# Substitutions in a minibinder against ribosome-binding factor A

The target was bacterial ribosome-binding factor A: MTNPRLSKIKHSQRESLLLHTIAPLFMQIMQDEPQLAGFTITRAELSPKKNSCVIFFHTLGGIKEFEDKRKILVLYKPSLRQALSKSIHGRYTPELRFAYDAQLDKQRRIDDLIDKLKEEGKL

The starting binder was: SLEKEVIKIVRENQNLSPIEIGREIIKFVKKEAEGYSEEEEFKLMLEAGKIFDREYSELMKELKEQNQ

Here is the predicted structure of the unmutated complex.
């Protein structure tokens, strides 16, 4: 009988391994791609079937900067996938996808609203 | 052809990491696409990436078979 709690822990550990492996590879790309200087990897999300992995990014210029420069990430996708494949030693390499991490924006919008209300004397 | 040139880059640089080979391919396509629109260049880059992915996977398979 499969332990559901153990299965969730193993899934999460694999996501962490993917993130830890991909982050240094992305740093190598950034050395030659100054347009990506504002990008930060925030987390990795592995599909339930483990056949795809979404890498989430935050950018200094928000979602607009991410979408403007997304094509640069796409150019390096095959290189990242192949480098990841070499690093995970014979395990199936998931298909990589890239997404914007809006959670930091959500928190900043709340903080900005609070600051605006303080400035206007409404707090 | 684009396919021939990308295969050549992959095979001639098999001692480099996939990131480094990808960089060489991007440099090659940028030079070959001088005078192209940004959209045309991007399409060539995507095609080159597909060729790289296929060819590098094949190369790694061949190297494993040689070392068995």
């Amino acid at each position: 009988m499969t332990n559901p709690r153990l299965s969730k822990i193993k899934h999460s550990q694999r996501e962490s391994l993917l993130l830890h492996t991909i982050a240094p590879l992305f740093m190598q790309i950034m050395q030659d791609e100054p347009q990506l200087a504002g990008f930060t990897i925030t987390r990795a999300e592995l599909s339930p079937k483990k056949n795809s992995c979404v890498i989430f990014f935050h950018t200094l210029g928000g979602i607009k900067e991410f979408e403007d420069k997304r094509k640069i990430l796409v150019l390096y996708k095959p290189s990242l996938r192949q480098a990841l494949s070499k690093s995970i030693h014979g395990r199936y390499t998931p298909e990589l996808r890239f997404a914007y991490d809006a959670q930091l924006d959500k928190q900043r919008r709340i903080d900005d609203l609070i600051d605006k209300l303080k400035e206007e004397g409404k707090l | 052809s684009l396919e021939k040139e990308v295969i050549k880059i992959v095979r001639e640089n098999q001692n480099l990491s996939p990131i480094e080979i990808g960089r060489e391919i991007i440099k090659f396509v940028k030079k070959e696409a001088e005078g192209y629109s940004e959209e045309e260049e991007f399409k060539l880059m995507l095609e080159a990436g597909k060729i790289f992915d296929r060819e590098y996977s094949e190369l790694m398979k061949e190297l494993k078979e040689q070392n068995q």

All structures and binding changes here were predicted by computation, and none was measured.

## p.Ile26Asn + p.Asp53Thr + p.Tyr56Asp + p.Ser57Tyr

Binder Ile26 rested against target Leu75 and Tyr76. Binder Asp53, Tyr56 and Ser57 surrounded target Gln82, with the aspartate also pairing with target Arg81 and the tyrosine hydrogen-bonding to target Lys86.

The variant ranked far lower, so the starting design remained the baseline, the best so far. No reliable binding position emerged. Giving up both hydrophobic packing and a salt bridge may have been too costly.

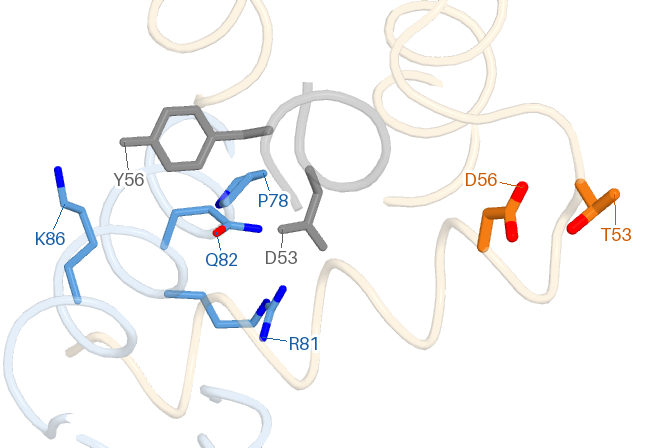
Binder p.Asp53Thr + p.Tyr56Asp (old gray, new orange), overlaid on the earlier pose near target Arg81, Gln82 and Lys86 (blue). Each close-up shows one of several predicted models, with close polar atoms joined by dashes; a bond that most other predictions lack is treated as absent in the text.

## p.Ile26Leu + p.Glu38Arg + p.Phe52Met

This step revisited binder Ile26, together with Glu38, which had no steady partner, and Phe52, which covered target Pro78, Ser79 and Gln82.

Predicted binding was about unchanged, and the baseline stayed. The leucine kept target Tyr76, the methionine kept Pro78 and Gln82, and the arginine remained unengaged. These patches apparently accepted other hydrophobic shapes.

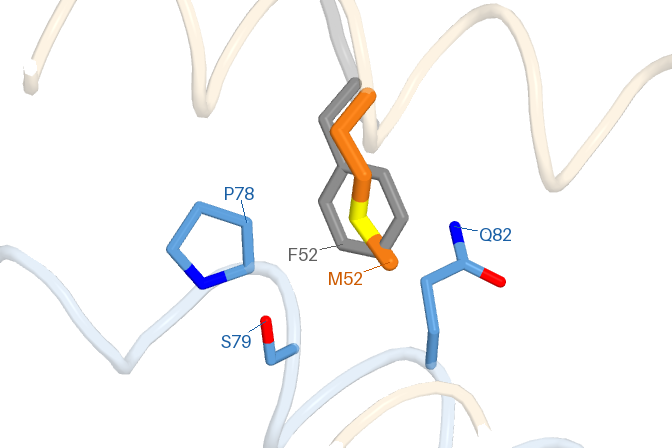
Binder p.Phe52Met beside target Pro78, Ser79 and Gln82.

## p.Gly22Lys + p.Ile26Leu + p.Asp53Tyr

Binder Gly22 grazed target Ser79, while Ile26 and Asp53 held their original contacts.

The calculation strongly disfavored this combination and could not place it reliably. Since leucine had just been tolerated, suspicion fell on the bulky lysine or the replaced aspartate.

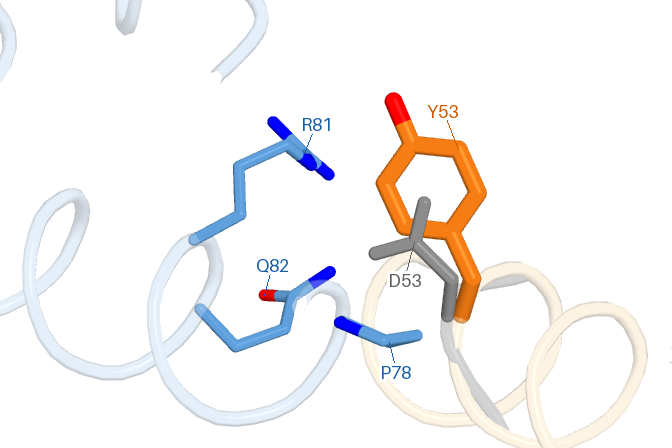
Binder p.Asp53Tyr, overlaid on the earlier pose near target Pro78, Arg81 and Gln82.

## p.Gly22Gln + p.Ile26Tyr + p.Met45Tyr

Binder Gly22 offered target Ser79 no side chain, and binder Ile26 and Met45 shared target Leu75.

This variant came out ahead in the prediction and became the baseline. The glutamine hydrogen-bonded to target Ser79 and its backbone. Both tyrosines packed against target Leu75, and binder Tyr26 also bonded to that residue's backbone and touched target Tyr76. Adding hydrogen bonds while preserving packing probably helped, though no single substitution could be credited.

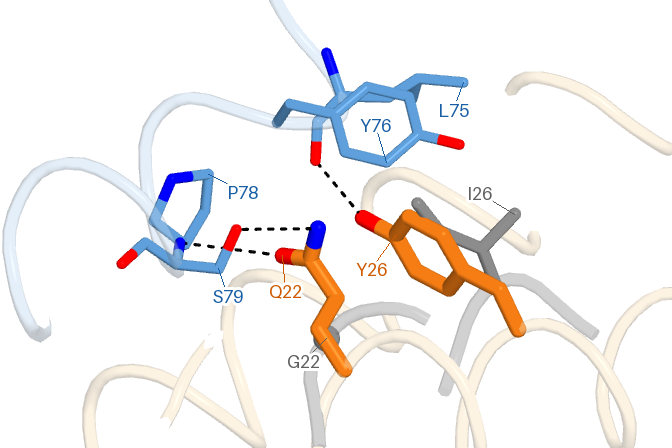
Binder p.Gly22Gln + p.Ile26Tyr beside target Leu75, Tyr76 and Ser79.

## p.Lys27Arg + p.Ala48Gly + p.Glu55His

None of these binder residues steadily touched the target.

The variant was predicted to bind worse. The replacements found no partners either, and binder Tyr26 lost target Tyr76. Contacts explained little, although glycine may have loosened its helix.

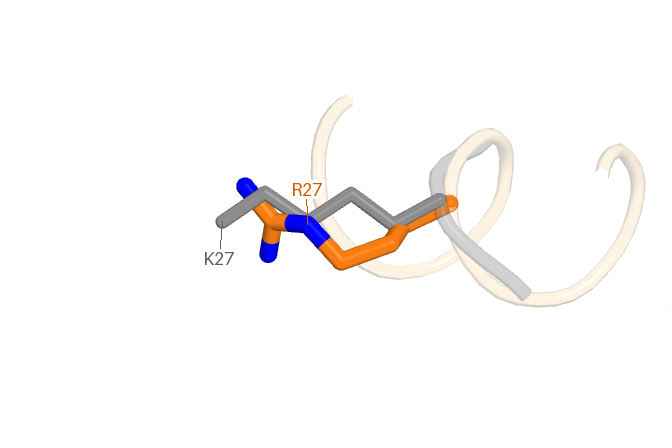
Binder p.Lys27Arg, with no target residue near enough to draw.

## p.Ile19Tyr + p.Phe42Glu + p.Leu46Ile

Binder Ile19 nestled among target Leu25, Gln28, Ile29, Ser79 and Ala83. Binder Phe42 and Leu46 shared target Leu75, with the ring also reaching Lys71.

This step fell far behind in the prediction. The tyrosine made hydrogen bonds to target Gln28 and Asp32, but neither of the other replacements held Leu75. Lost hydrophobic coverage likely outweighed the new bonds.

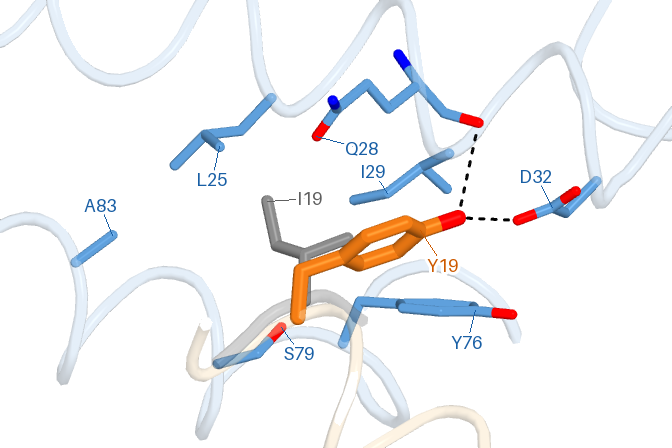
Binder p.Ile19Tyr among target Leu25, Gln28, Ile29 and Asp32.

## p.Lys4Arg + p.Gln22Gly + p.Glu38Pro

Binder Gln22 hydrogen-bonded to target Ser79, whereas binder Lys4 and Glu38 lacked steady contacts.

The variant ranked about level and was not adopted. Glycine only brushed the serine, and the other replacements stayed unengaged, suggesting that the glutamine's bonds were dispensable here.

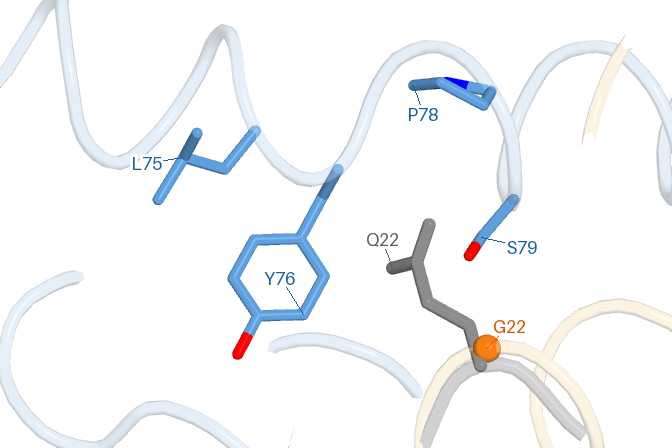
Binder p.Gln22Gly beside target Leu75, Tyr76 and Ser79.

## p.Pro18Ala + p.Tyr26Met + p.Val29Ala + p.Gly49Ser

Binder Pro18 lay against target Gln82 and Ala83, and Tyr26 against target Leu75 and Tyr76. Binder Gly49 skimmed target Pro78, while Val29 had no steady partner.

The calculation favored this set, which became the baseline. Binder Ala18 met target Ser79 and Gln82, Met26 kept target Tyr76, and Ala29 remained unengaged. Binder Ser49 now supplied a hydrogen bond to the target's Leu75 backbone, and Arg23 gained bonds to target Gln28. Together, the changes may have let the helices settle more snugly.

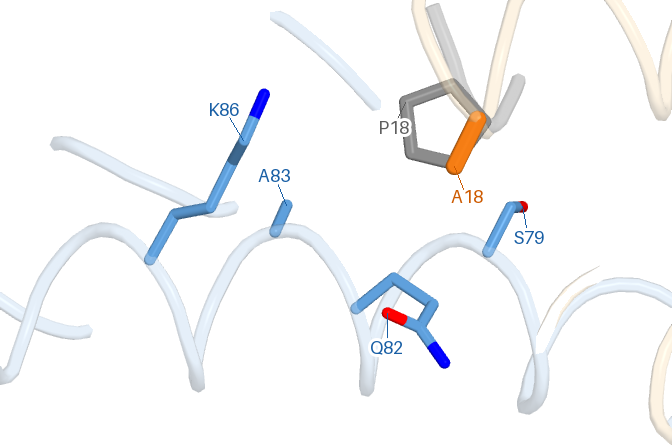
Binder p.Pro18Ala beside target Ser79, Gln82 and Ala83.

## p.Ile19Val + p.Gln22Glu + p.Asp53Glu + p.Tyr56Phe

Binder Ile19 touched target Leu25, Ile29 and Ser79, and Gln22 bonded to the target backbone at Leu75 and Ser79. Binder Asp53 and Tyr56 met target Arg81 and Gln82, respectively.

The variant ranked much lower, with no dependable placement. One plausible cause was that glutamate, unlike glutamine, cannot donate hydrogen bonds to backbone carbonyls.

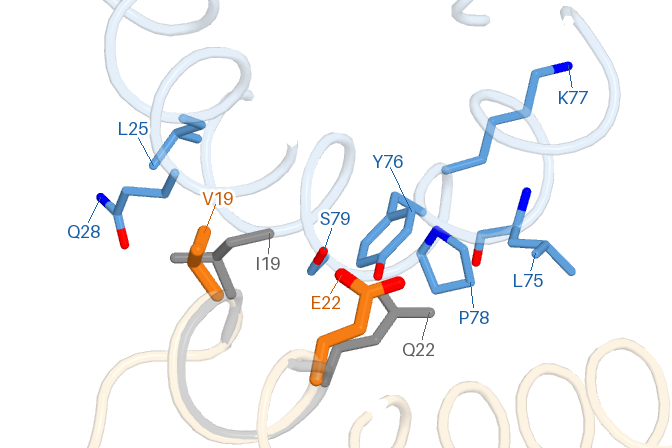
Binder p.Gln22Glu + p.Ile19Val, overlaid on the earlier pose near target Leu25, Leu75 and Ser79.

## p.Ile19Val + p.Arg23His + p.Phe42Leu

One turn from binder Ile19, Arg23 bonded to target Gln28 and Gln31 and formed a salt bridge with Asp32. Binder Phe42 spanned target Lys71 and Leu75.

These substitutions were predicted to weaken binding greatly. Histidine reached only target Asp32, without a salt bridge, while valine lost target Ile29 and leucine lost Leu75. The smaller side chains probably lacked reach.

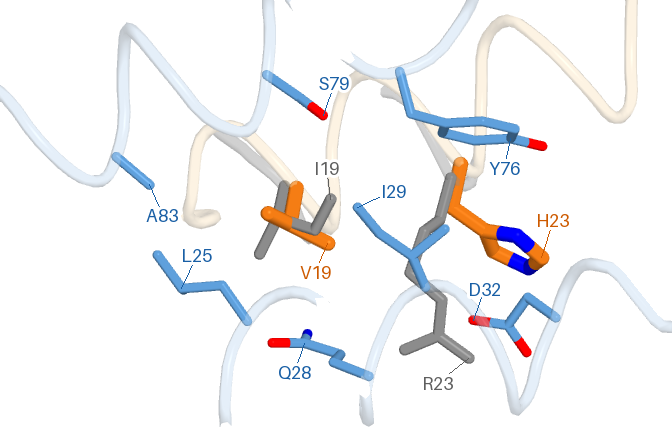
Binder p.Ile19Val + p.Arg23His beside target Gln28, Ile29 and Asp32.

## p.Ala18Asp + p.Tyr45Met + p.Tyr56Ala

Binder Ala18 and Tyr56 both touched target Gln82, and Tyr45 leaned on target Leu75.

The variant came out behind in the prediction. Those contacts survived, and the aspartate even paired with target Lys86, but binder Arg23 lost target Gln28. The added salt bridge apparently could not offset the other changes.

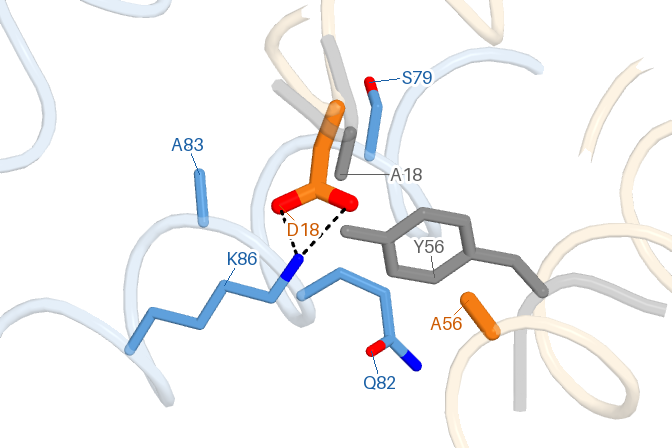
Binder p.Ala18Asp + p.Tyr56Ala beside target Gln82 and Lys86.

## p.Ile19Thr + p.Lys27His + p.Phe42Tyr + p.Leu46His

Binder Ile19 sat against target Leu25 and Ile29, Lys27 grazed target Asp32, and Phe42 and Leu46 covered target Leu75.

The result was predicted to bind far worse. Hydrogen bonds formed to target Gln28, Asp32 and the Lys71 backbone, yet threonine lost Ile29 and binder His46 hardly reached the target's Leu75. Polar groups likely suited these greasy patches poorly.

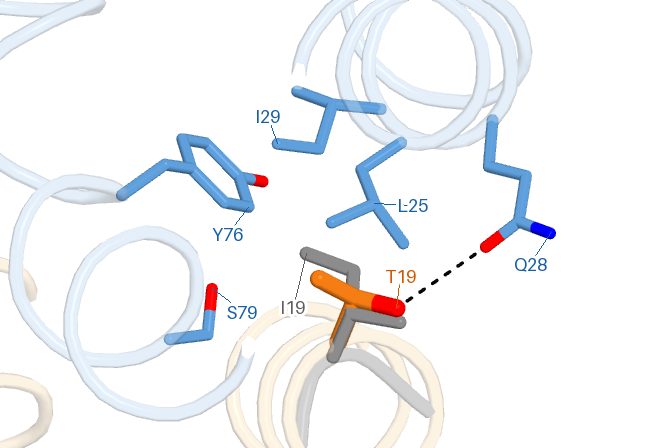
Binder p.Ile19Thr among target Leu25, Gln28 and Ile29.

## p.Ile19Val + p.Tyr45Arg + p.Asp53Glu

Here binder Ile19 changed alongside Tyr45, which touched target Leu75, and Asp53, which met target Pro78 and Arg81.

The prediction was roughly a tie, leaving the baseline in place. Valine lost target Ile29 and glutamate lost Arg81, but arginine kept Leu75 and paired with target Glu33. Either that pairing compensated or the losses mattered little.

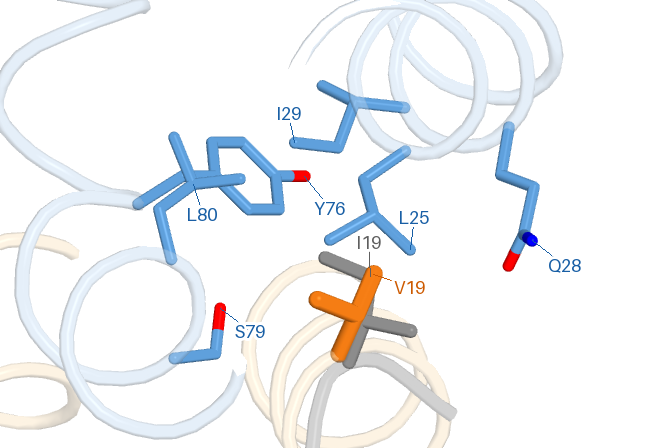
Binder p.Ile19Val among target Leu25, Ile29 and Ser79.

## p.Gln22Tyr + p.Tyr45Phe + p.Phe52Ile + p.Ser57Asp

Binder Gln22 and Phe52 shared target Ser79, Tyr45 touched target Leu75, and Ser57 lay just within reach of target Gln82.

This set was heavily disfavored by the calculation. Without a trustworthy placement the cause was unclear, though a rigid ring at binder position 22 may have crowded the target helix.

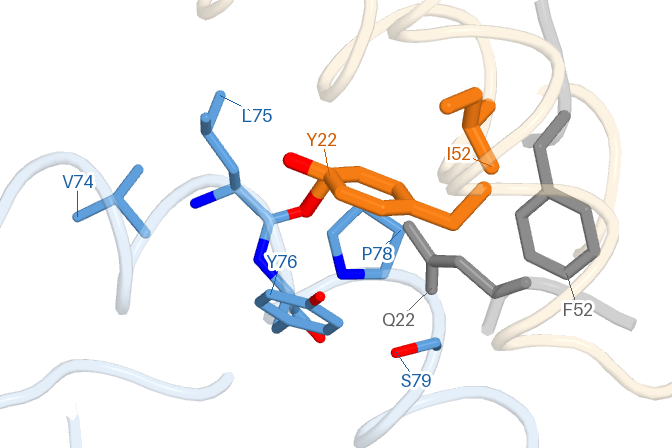
Binder p.Gln22Tyr + p.Phe52Ile, overlaid on the earlier pose near target Leu75, Pro78 and Ser79.

## p.Leu46Met + p.Phe52Trp + p.Asp53Glu

Binder Leu46 contacted target Leu75, Phe52 covered target Pro78 and Ser79, and Asp53 paired with target Arg81.

The variant ranked far lower. The replacements kept their packing but lost the salt bridge, and binder Ala18, Gln22 and Arg23 shed contacts. Because glutamate had been tolerated once, the larger tryptophan was a plausible source of disturbance.

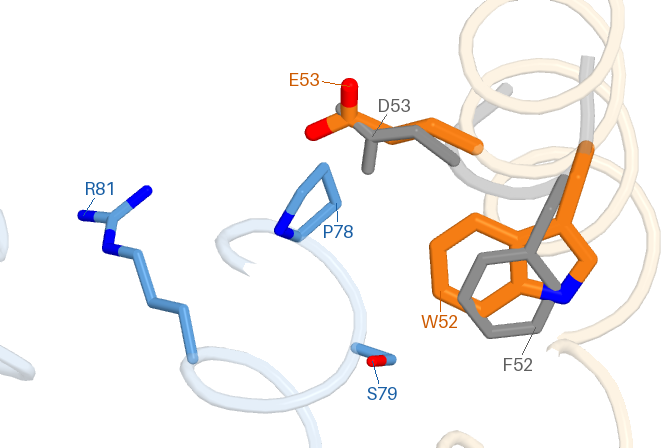
Binder p.Phe52Trp + p.Asp53Glu beside target Pro78, Ser79 and Arg81.

## p.Lys30Glu + p.Phe42Tyr + p.Ser57Thr

Binder Lys30 bonded to the target's Asp32 backbone and paired with Glu33. Binder Phe42 lay on target Lys71 and Leu75, and Ser57 grazed target Gln82.

Predicted binding weakened. Tyrosine added a hydrogen bond to the target's Lys71 backbone and threonine one to Gln82, but glutamate found no partner, perhaps repelled by the acidic patch.

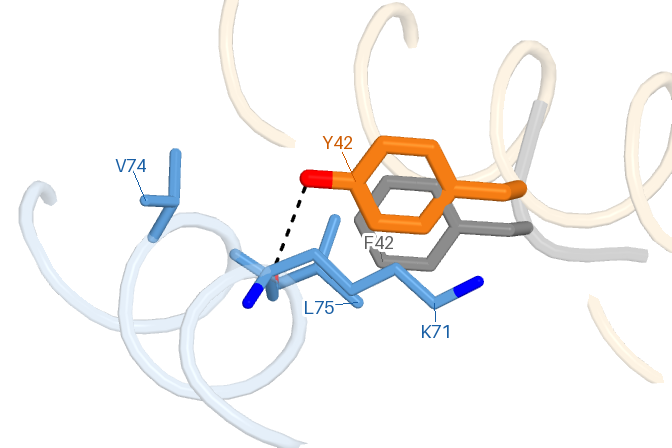
Binder p.Phe42Tyr beside target Lys71, Val74 and Leu75.

## What the predictions favored

The best design combined p.Pro18Ala + p.Gly22Gln + p.Ile26Met + p.Val29Ala + p.Met45Tyr + p.Gly49Ser. Its interface was confidently modelled, and it was predicted to bind far better than the start.

Its sequence was: SLEKEVIKIVRENQNLSAIEIQREIMKFAKKEAEGYSEEEEFKLYLEASKIFDREYSELMKELKEQNQ

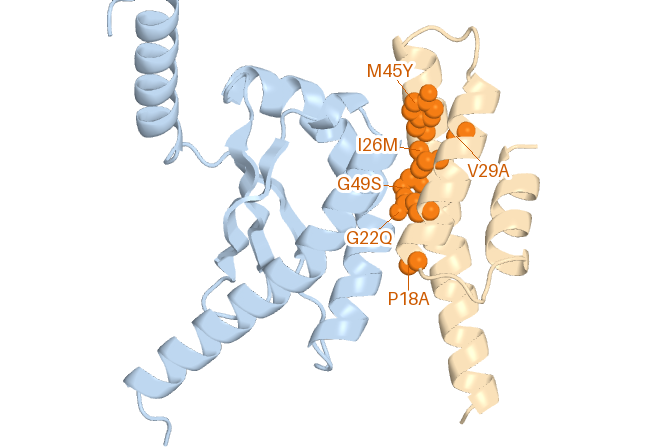
The final complex, with the target pale blue, the binder pale orange and side chains differing from the start as orange spheres.

Because substitutions came in groups, the lessons for each position remained inferences. The predictions favored hydrophobic coverage: binder Ile19 on target Leu25 and Ile29, Met26 on target Tyr76, Phe42, Tyr45 and Leu46 around target Leu75, and Phe52 on target Pro78. Binder Ala18 and Tyr56 flanked target Gln82.

Neutral polar groups, binder Gln22 and Ser49, suited the target backbone, although glycine also served at position 22. Complementary charges completed the site, with binder Arg23 and Lys30 facing target Asp32 and Glu33, and binder Asp53 facing target Arg81.

The calculation disfavored combinations that placed a charge or ring at binder position 22, polar groups at 19 or 46, acids at 30 or 42, or tryptophan at 52. Extra hydrogen bonds generally did not make up for lost hydrophobic packing.